The target was the damage-inducible protein DinB from Chloroflexota.

Target sequence: MTKNAALSEFFRYNRWANLRLIEDCSRLSEAQLDLRANTASRSVRELFAHLVGSQLTFILRTKGRQHEGEGRVVDPWPGLPTIRELAAASSDELIAIAASLTDEESVDLPYEGKTYRYPRSFFLLHAFEHGMEHRTEIKVTLAQAGVETPDLDGWFYSEAAGFGREVG

Starting minibinder: MKSIFEKIYEYMVKMEKKMNPSARKIAEKYIKEVREIMEKGDNSPESLFKIIQLLQRFQRLYVLSRGNDDGDIILRFDDD

A model of the two together, with the target as the first chain:
Amino acid sequence: MTKNAALSEFFRYNRWANLRLIEDCSRLSEAQLDLRANTASRSVRELFAHLVGSQLTFILRTKGRQHEGEGRVVDPWPGLPTIRELAAASSDELIAIAASLTDEESVDLPYEGKTYRYPRSFFLLHAFEHGMEHRTEIKVTLAQAGVETPDLDGWFYSEAAGFGREVG
Amino acid sequence: MKSIFEKIYEYMVKMEKKMNPSARKIAEKYIKEVREIMEKGDNSPESLFKIIQLLQRFQRLYVLSRGNDDGDIILRFDDD
């Protein structure tokens, strides 16, 4: 597997995991969407908004851009159908960026009057780690309330993606 | 893929420091397995799916074992 093929596959997994979780959670009540692991934690609703909003942020940063303004990217809450659409589109974009990435690419980001130079791959790694962390937070938050969620194990993904086949 | 596997390894080592001691013992097993895959230079789909699995198990452990410490990795562009 080439370097870009492996990186793209990580983001195909990311897309699959996002959509699988969002689609399962379309069955949740408004009260379940407001569940928190504790009073200091984001609710499930806030975690989904943050999950998708952060993907949009990382996409911009791979292009040397930042959001305008002070608010969260996904605000106010648009409902899970819109969250799903945004997740699908932003995850597709991350796959495309991963597929075209070269090792020599860096971006300059303005921040608080200074300019910082980062490799583009840094923001892709961040997007992957961030996505996995917050999907895990959603699952843990729901599990604490006795709500089951689908398994997001890479092995299930491999089957869904057709990598594993019975032979013999 | 040296860059992505190595970066995942570095991420796991960094986040392990935020875990309680019991969780760290388990996390070190996952970190060791990722390091071994990384060091072999094996870019097969099987290695990739194993890395995803190990990272997912690590993330579950991290989320369950961390306290309220949001004194996180300050990546100035990731403003949780």

Nothing was tested at the bench, so all structures and effects on binding are a model's predictions.

## Round 1: F77S

F77S, in the binder's C-terminal loop, was predicted to be harmless but no improvement. It traded an aromatic ring for a small hydroxyl side chain. Neither version could be placed reliably on the target, and the starting design remained the template.

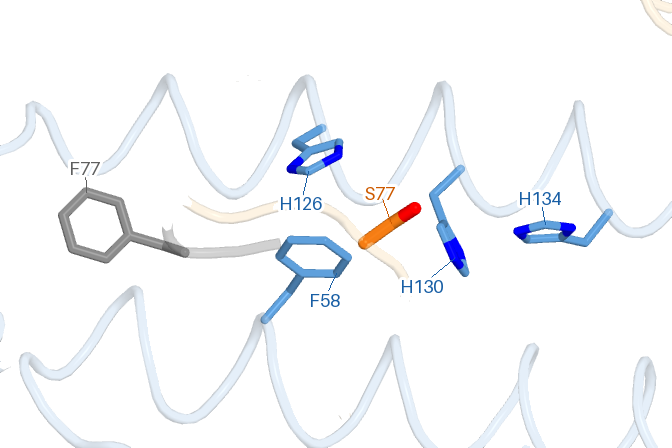
F77S near target Phe58, His126, His130 and His134, with the old binder overlaid on the new pose (old side chain gray, new orange, target blue). Dashes in these pictures mark polar contacts in a single prediction; only those that persist from model to model count as bonds in the text.

## Round 2: P45S

The prediction for P45S was neutral. Serine loosened the backbone constraint at the start of the binder's third helix, but the binding mode stayed uncertain and the substitution was dropped.

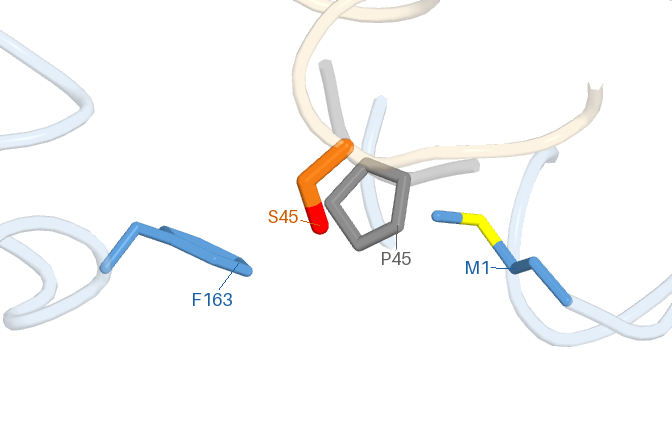
P45S beside target Met1 and Phe163.

## Round 3: L55M

L55M, also in the third helix, was predicted to make little difference. Exchanging a branched hydrophobic side chain for a flexible one yielded no trustworthy pose, and the template stood.

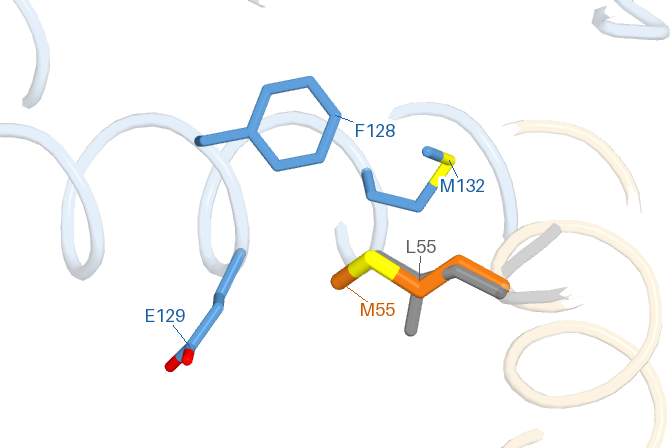
L55M with target Phe128, Glu129 and Met132.

## Round 4: M1G, I4L, Q56E, V63R

Together, M1G, I4L, Q56E and V63R were predicted to be harmful and were discarded. They altered the binder's N-terminus and first helix and added charges to the third. Without a dependable pose, contacts could not explain the decline.

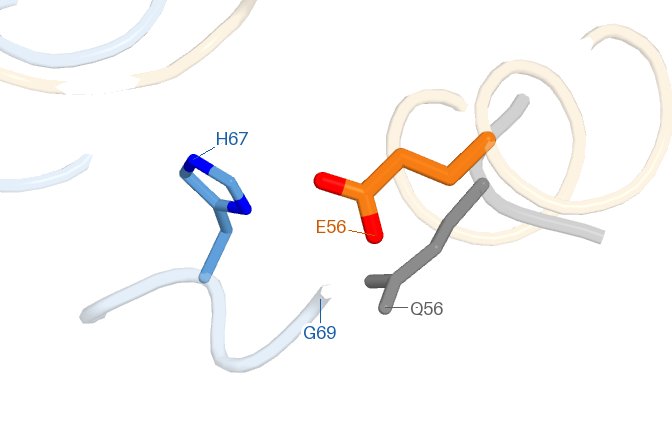
Q56E near target His67 and Gly69, with the old binder overlaid on the new pose.

## Round 5: M1W, I8Y, P45M, L75A

The combination of M1W, I8Y, P45M and L75A was predicted to be harmful. It put aromatic bulk near the binder's N-terminus, removed the third helix's proline and trimmed a loop leucine. Placement remained unresolved, no single substitution could be blamed, and none was kept.

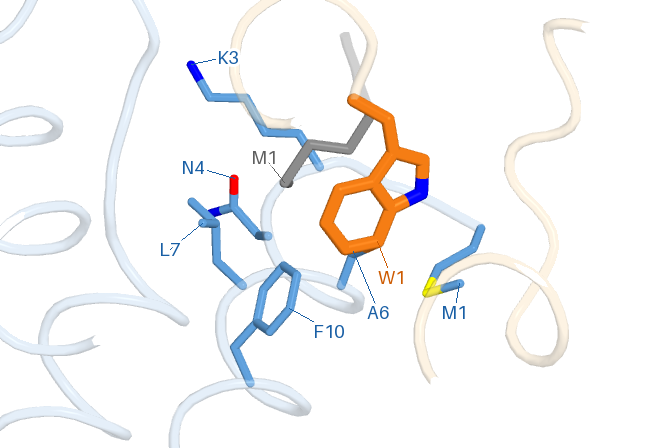
M1W among target Met1, Lys3, Asn4, Ala6, Leu7 and Phe10.

## Round 6: R76H

R76H was predicted to be harmless, with no gain. A shorter, mostly uncharged side chain in the C-terminal loop left the pose in doubt, so the starting design was still the template.

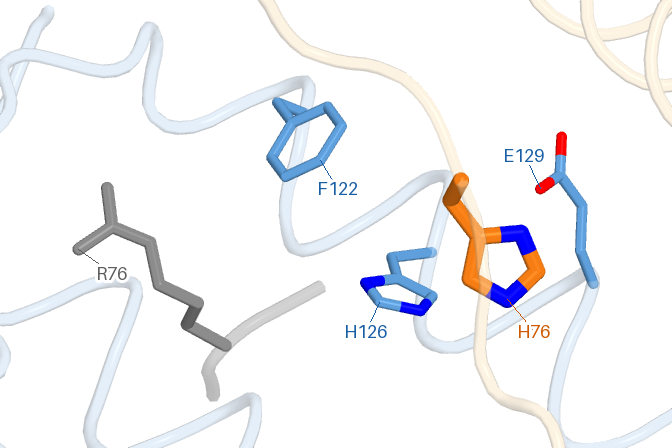
R76H near target Phe122, His126 and Glu129, with the old binder overlaid on the new pose.

## Round 7: Q53S

Q53S was predicted to be very helpful. The binder now had a credible pose, in which Ser53, on the third helix, hydrogen-bonded to target Asp153 and the backbone of target Gly154 and Trp155. A short hydroxyl side chain plausibly let the helix approach this stretch more closely than glutamine allowed, although the earlier pose was too uncertain to compare. This design became the template.

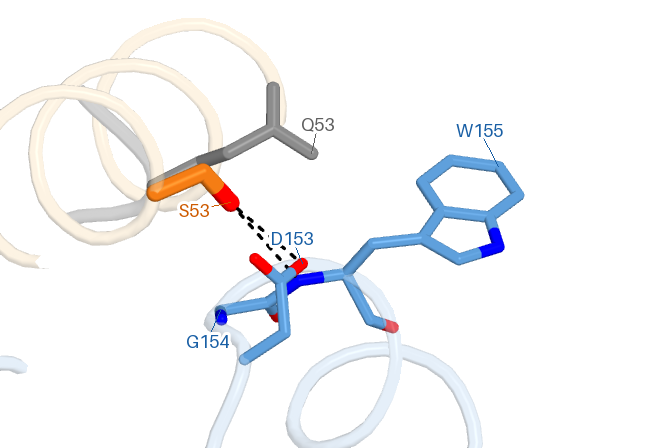
Q53S against target Asp153, Gly154 and Trp155.

## Round 8: N43T

N43T, in the loop before the third helix, was predicted to be harmful. Binder Asn43 had made no lasting contact, whereas threonine hydrogen-bonded to the backbone of target Met1, and binder Phe49 gained packing on target Trp155. However, binder Gln59 lost its hydrogen bond to the backbone of target Glu133, and binder Arg76 left target Tyr111. The losses may have outweighed the gains. Asn43 was retained.

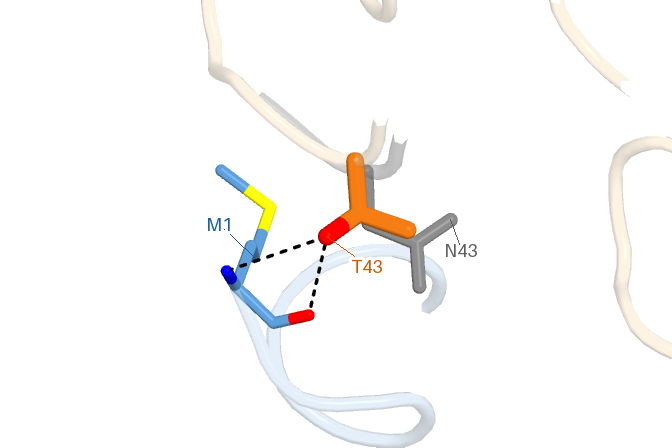
N43T next to target Met1.

## Round 9: Q59M

A strongly helpful effect was predicted for Q59M. Binder Gln59, in the third helix, had hydrogen-bonded to the backbone of target Glu129 and Glu133 while resting on target Met132 and Glu133. Methionine gave up those bonds, kept the packing and extended it to target Thr136. A flexible nonpolar chain probably suited this helical surface better than an amide, which is costly to strip of water.

Binder Phe49 also reached target Trp155, while binder Arg76 and Phe77 lost their contacts with target Tyr111 and Arg61, respectively. Met59 joined Ser53 in the template.

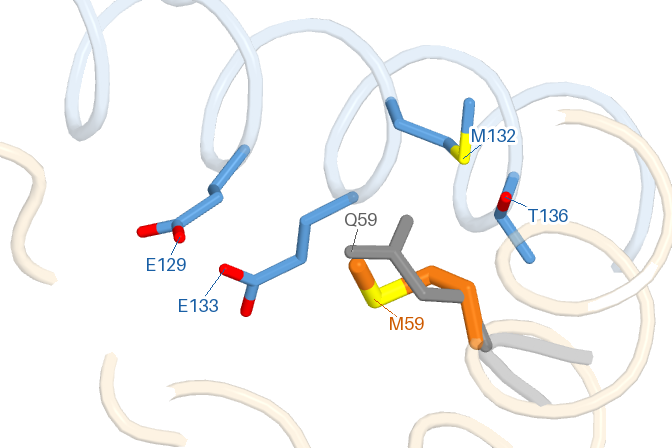
Q59M with target Glu129, Met132, Glu133 and Thr136.

## Round 10: N43Q, E46R, L48I, G67L

As a set, N43Q, E46R, L48I and G67L were predicted to be helpful. Binder Asn43 had only grazed target Met1, while the longer glutamine lay against target Ala6. In the third helix, Arg46 gave up the packing that glutamate had made on target Trp155, and Phe49 lost that partner too. Binder Ile48 kept leucine's contacts with target Ala6, Glu9 and Phe10, but not Met1.

At the helix's far end, Gly67 had made no persistent contact. Leucine packed against target Ala37 and Glu137, and its backbone hydrogen-bonded to target Asn38. This extension of the interface was a plausible source of the gain, but it was never tested alone. All four substitutions entered the template.

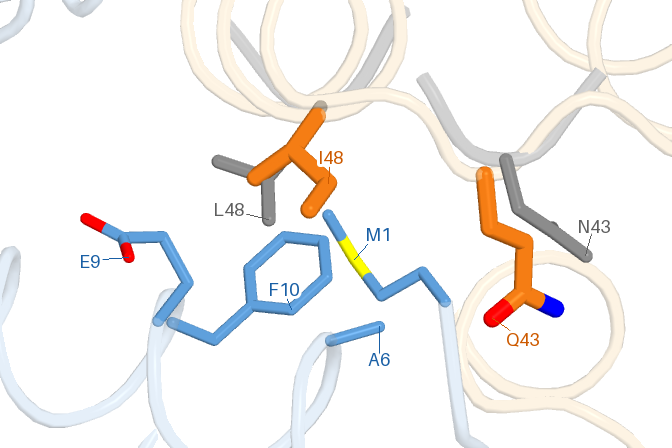
L48I and N43Q near target Met1, Ala6, Glu9 and Phe10.

## Round 11: K7E, I48F, F49Q, L55F

K7E, I48F, F49Q and L55F were jointly predicted to be harmful. In the binder's first helix, Glu7 stayed on target Leu125 and traded lysine's hydrogen bond to target Ser121 for a salt bridge with target Lys3. The larger rings at binder positions 48 and 55 kept the old contacts and added target Met1 and Glu129, respectively. Binder Phe49 had lain against target Tyr157, Ser158 and Phe163, but glutamine touched only Trp155 and Ser158.

Binder Ile8 gained target Phe128, while binder Gln43, Ile51 and Gln56 lost their links to target Ala6, Phe10 and Tyr13, respectively. Lost aromatic packing or crowding by the new rings could have been responsible. The template was unchanged.

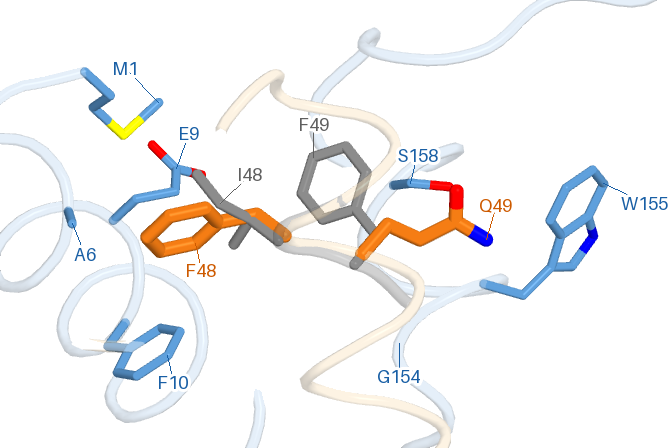
I48F and F49Q with target Met1, Ala6, Glu9, Phe10, Gly154, Trp155 and Ser158.

## Round 12: Q56V

Q56V was predicted to be harmless. Binder Gln56, midway along the third helix, had hydrogen-bonded to target Tyr13 and the backbone of target Leu152 and Gly154, and packed on target Met132 and Asp153. Valine kept only Met132. A new salt bridge between binder Arg57 and target Asp153 may have compensated. With no net gain, Gln56 stayed.

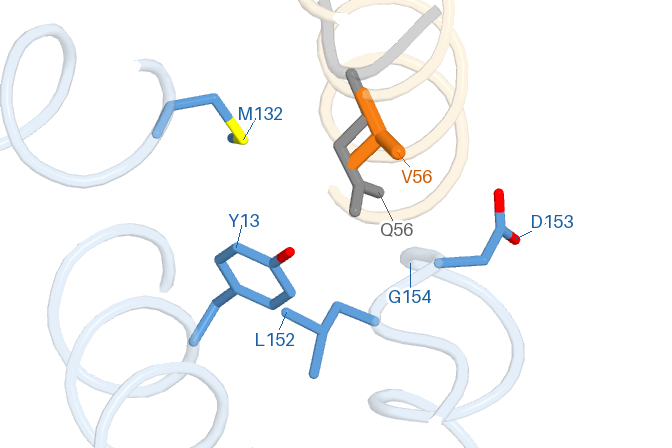
Q56V with target Tyr13, Met132, Leu152, Asp153 and Gly154.

## Round 13: D80R

Reversing the charge of the binder's last residue with D80R was predicted to be neutral. Aspartate had brushed target Arg42 and His50, and arginine brushed Tyr118 and Phe122 instead, suggesting a loosely held end. Binder Lys50 gained packing on target Trp155, to no evident benefit. The substitution was not adopted.

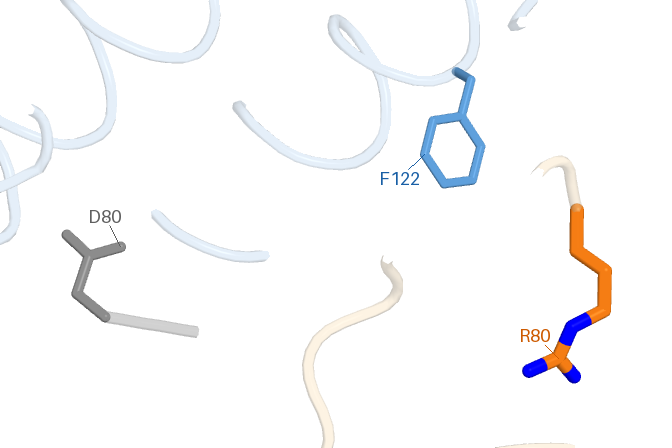
D80R near target Phe122, with the old binder overlaid on the new pose.

## Round 14: K7T, I48L, M59L, R66M

K7T, I48L, M59L and R66M together were predicted to be very harmful. Binder Arg66, late in the third helix, had formed salt bridges with target Glu133 and Glu137, whereas uncharged methionine found no stable partner. Binder Leu59 kept target Met132 and Thr136 but lost Glu133. Binder Thr7 kept target Leu125 but lost the bond to Ser121, and binder Leu48 touched the same residues as isoleucine.

The pose shifted. Binder Ile4, Tyr11 and Val63 gained contacts with target Leu125, Glu133 and Val140, respectively. Meanwhile, binder Gln43 left target Ala6, and binder Ser53 and Leu67 lost their hydrogen bonds to target Gly154 and Asn38. Removing the positive charge facing the glutamates was a likely contributor, though not an isolated one. The set was rejected.

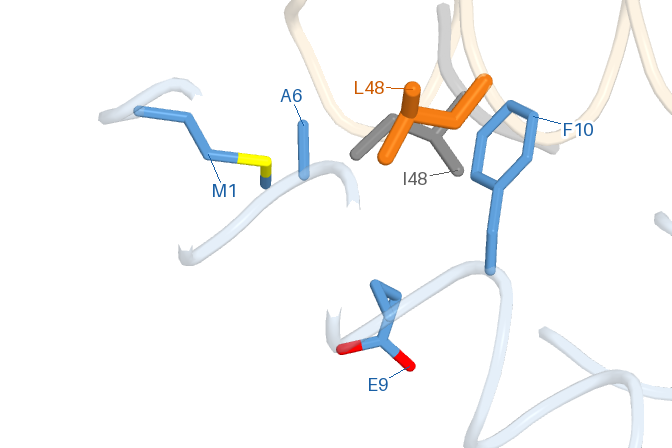
I48L beside target Met1, Ala6, Glu9 and Phe10.

## Round 15: S3D

S3D was predicted to be harmless. Neither serine nor aspartate at this position in the binder's N-terminal loop engaged the target consistently, which probably explained why the charge mattered so little. The template kept Ser3.

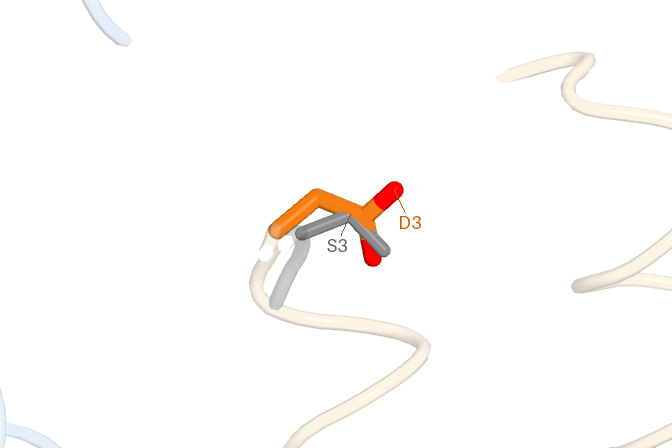
S3D, with no target residue close enough to be drawn.

## Round 16: D78S

For D78S, the prediction was essentially no change. Binder Asp78, in the C-terminal loop, had packed on target Phe58 and hydrogen-bonded to target His130 through both side chain and backbone. Serine held none of these contacts, so they apparently contributed little. Asp78 was left in place.

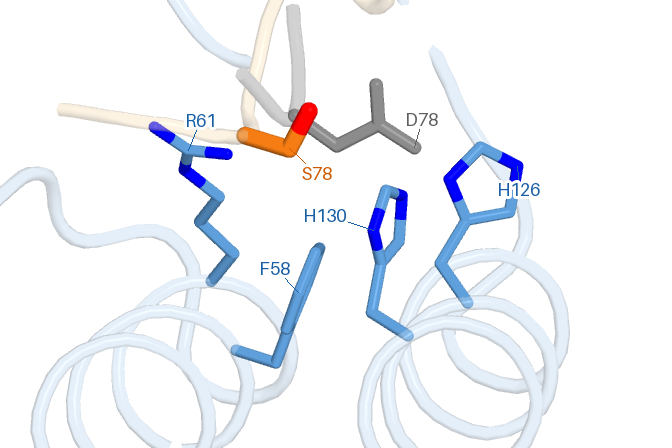
D78S near target Phe58, Arg61, His126 and His130.

## Round 17: K7L

K7L was predicted to be harmless and was not carried forward. Leucine preserved the first helix's packing on target Leu125 but could not make lysine's hydrogen bond to target Ser121. Binder Phe49 and Lys50 both picked up target Trp155. The bond thus seemed dispensable, and its loss alone was unlikely to explain rounds 11 and 14.

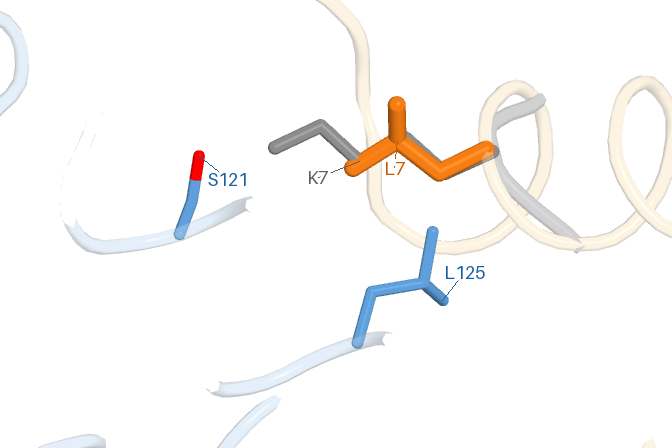
K7L with target Ser121 and Leu125.

## The resulting design

The best design was the template from round 10, carrying N43Q, E46R, L48I, Q53S, Q59M and G67L. It was predicted to be far better than the start, with a confidently modelled interface.

Final sequence: MKSIFEKIYEYMVKMEKKMNPSARKIAEKYIKEVREIMEKGDQSPRSIFKIISLLQRFMRLYVLSRLNDDGDIILRFDDD

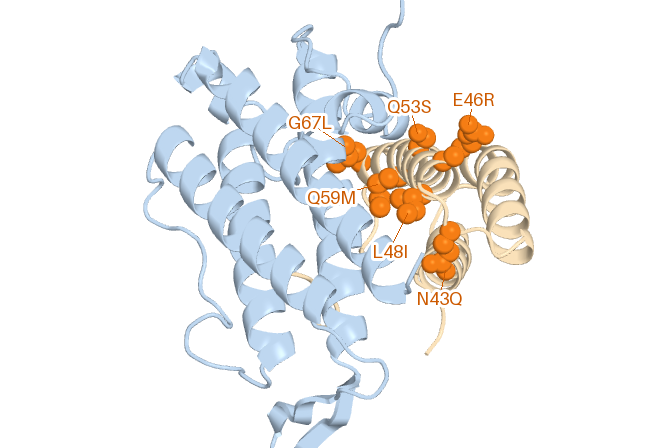
The whole final complex, with the target pale blue, the binder pale orange and side chains that differ from the start as orange spheres.

## What the target wants

The predictions favored an interface carried by the binder's third helix. The clearest preferences, each from a single substitution, were a small hydroxyl at position 53 facing target Asp153 to Trp155, and methionine at 59 over target Met132, Glu133 and Thr136. Glutamine did much worse at both.

Evidence from combined substitutions pointed less firmly to a positive charge at binder position 66 for target Glu133 and Glu137, leucine at 67 by target Ala37, and an aromatic ring at 49 against target Tyr157 and Phe163. In the modelled complex, binder Ile4, Phe5, Ile8, Ile48, Ile51 and Ile52 formed a hydrophobic cluster around target Phe10, and binder Leu55 covered target Phe128 and Met132.

Binder positions 3, 7, 56, 78 and 80 each tolerated a substitution, even where hydrogen bonds were lost. The predictions argued against threonine at 43 and, more tentatively, against bulky rings at 48 and 55, a polar residue at 49, or losing the charge at 66.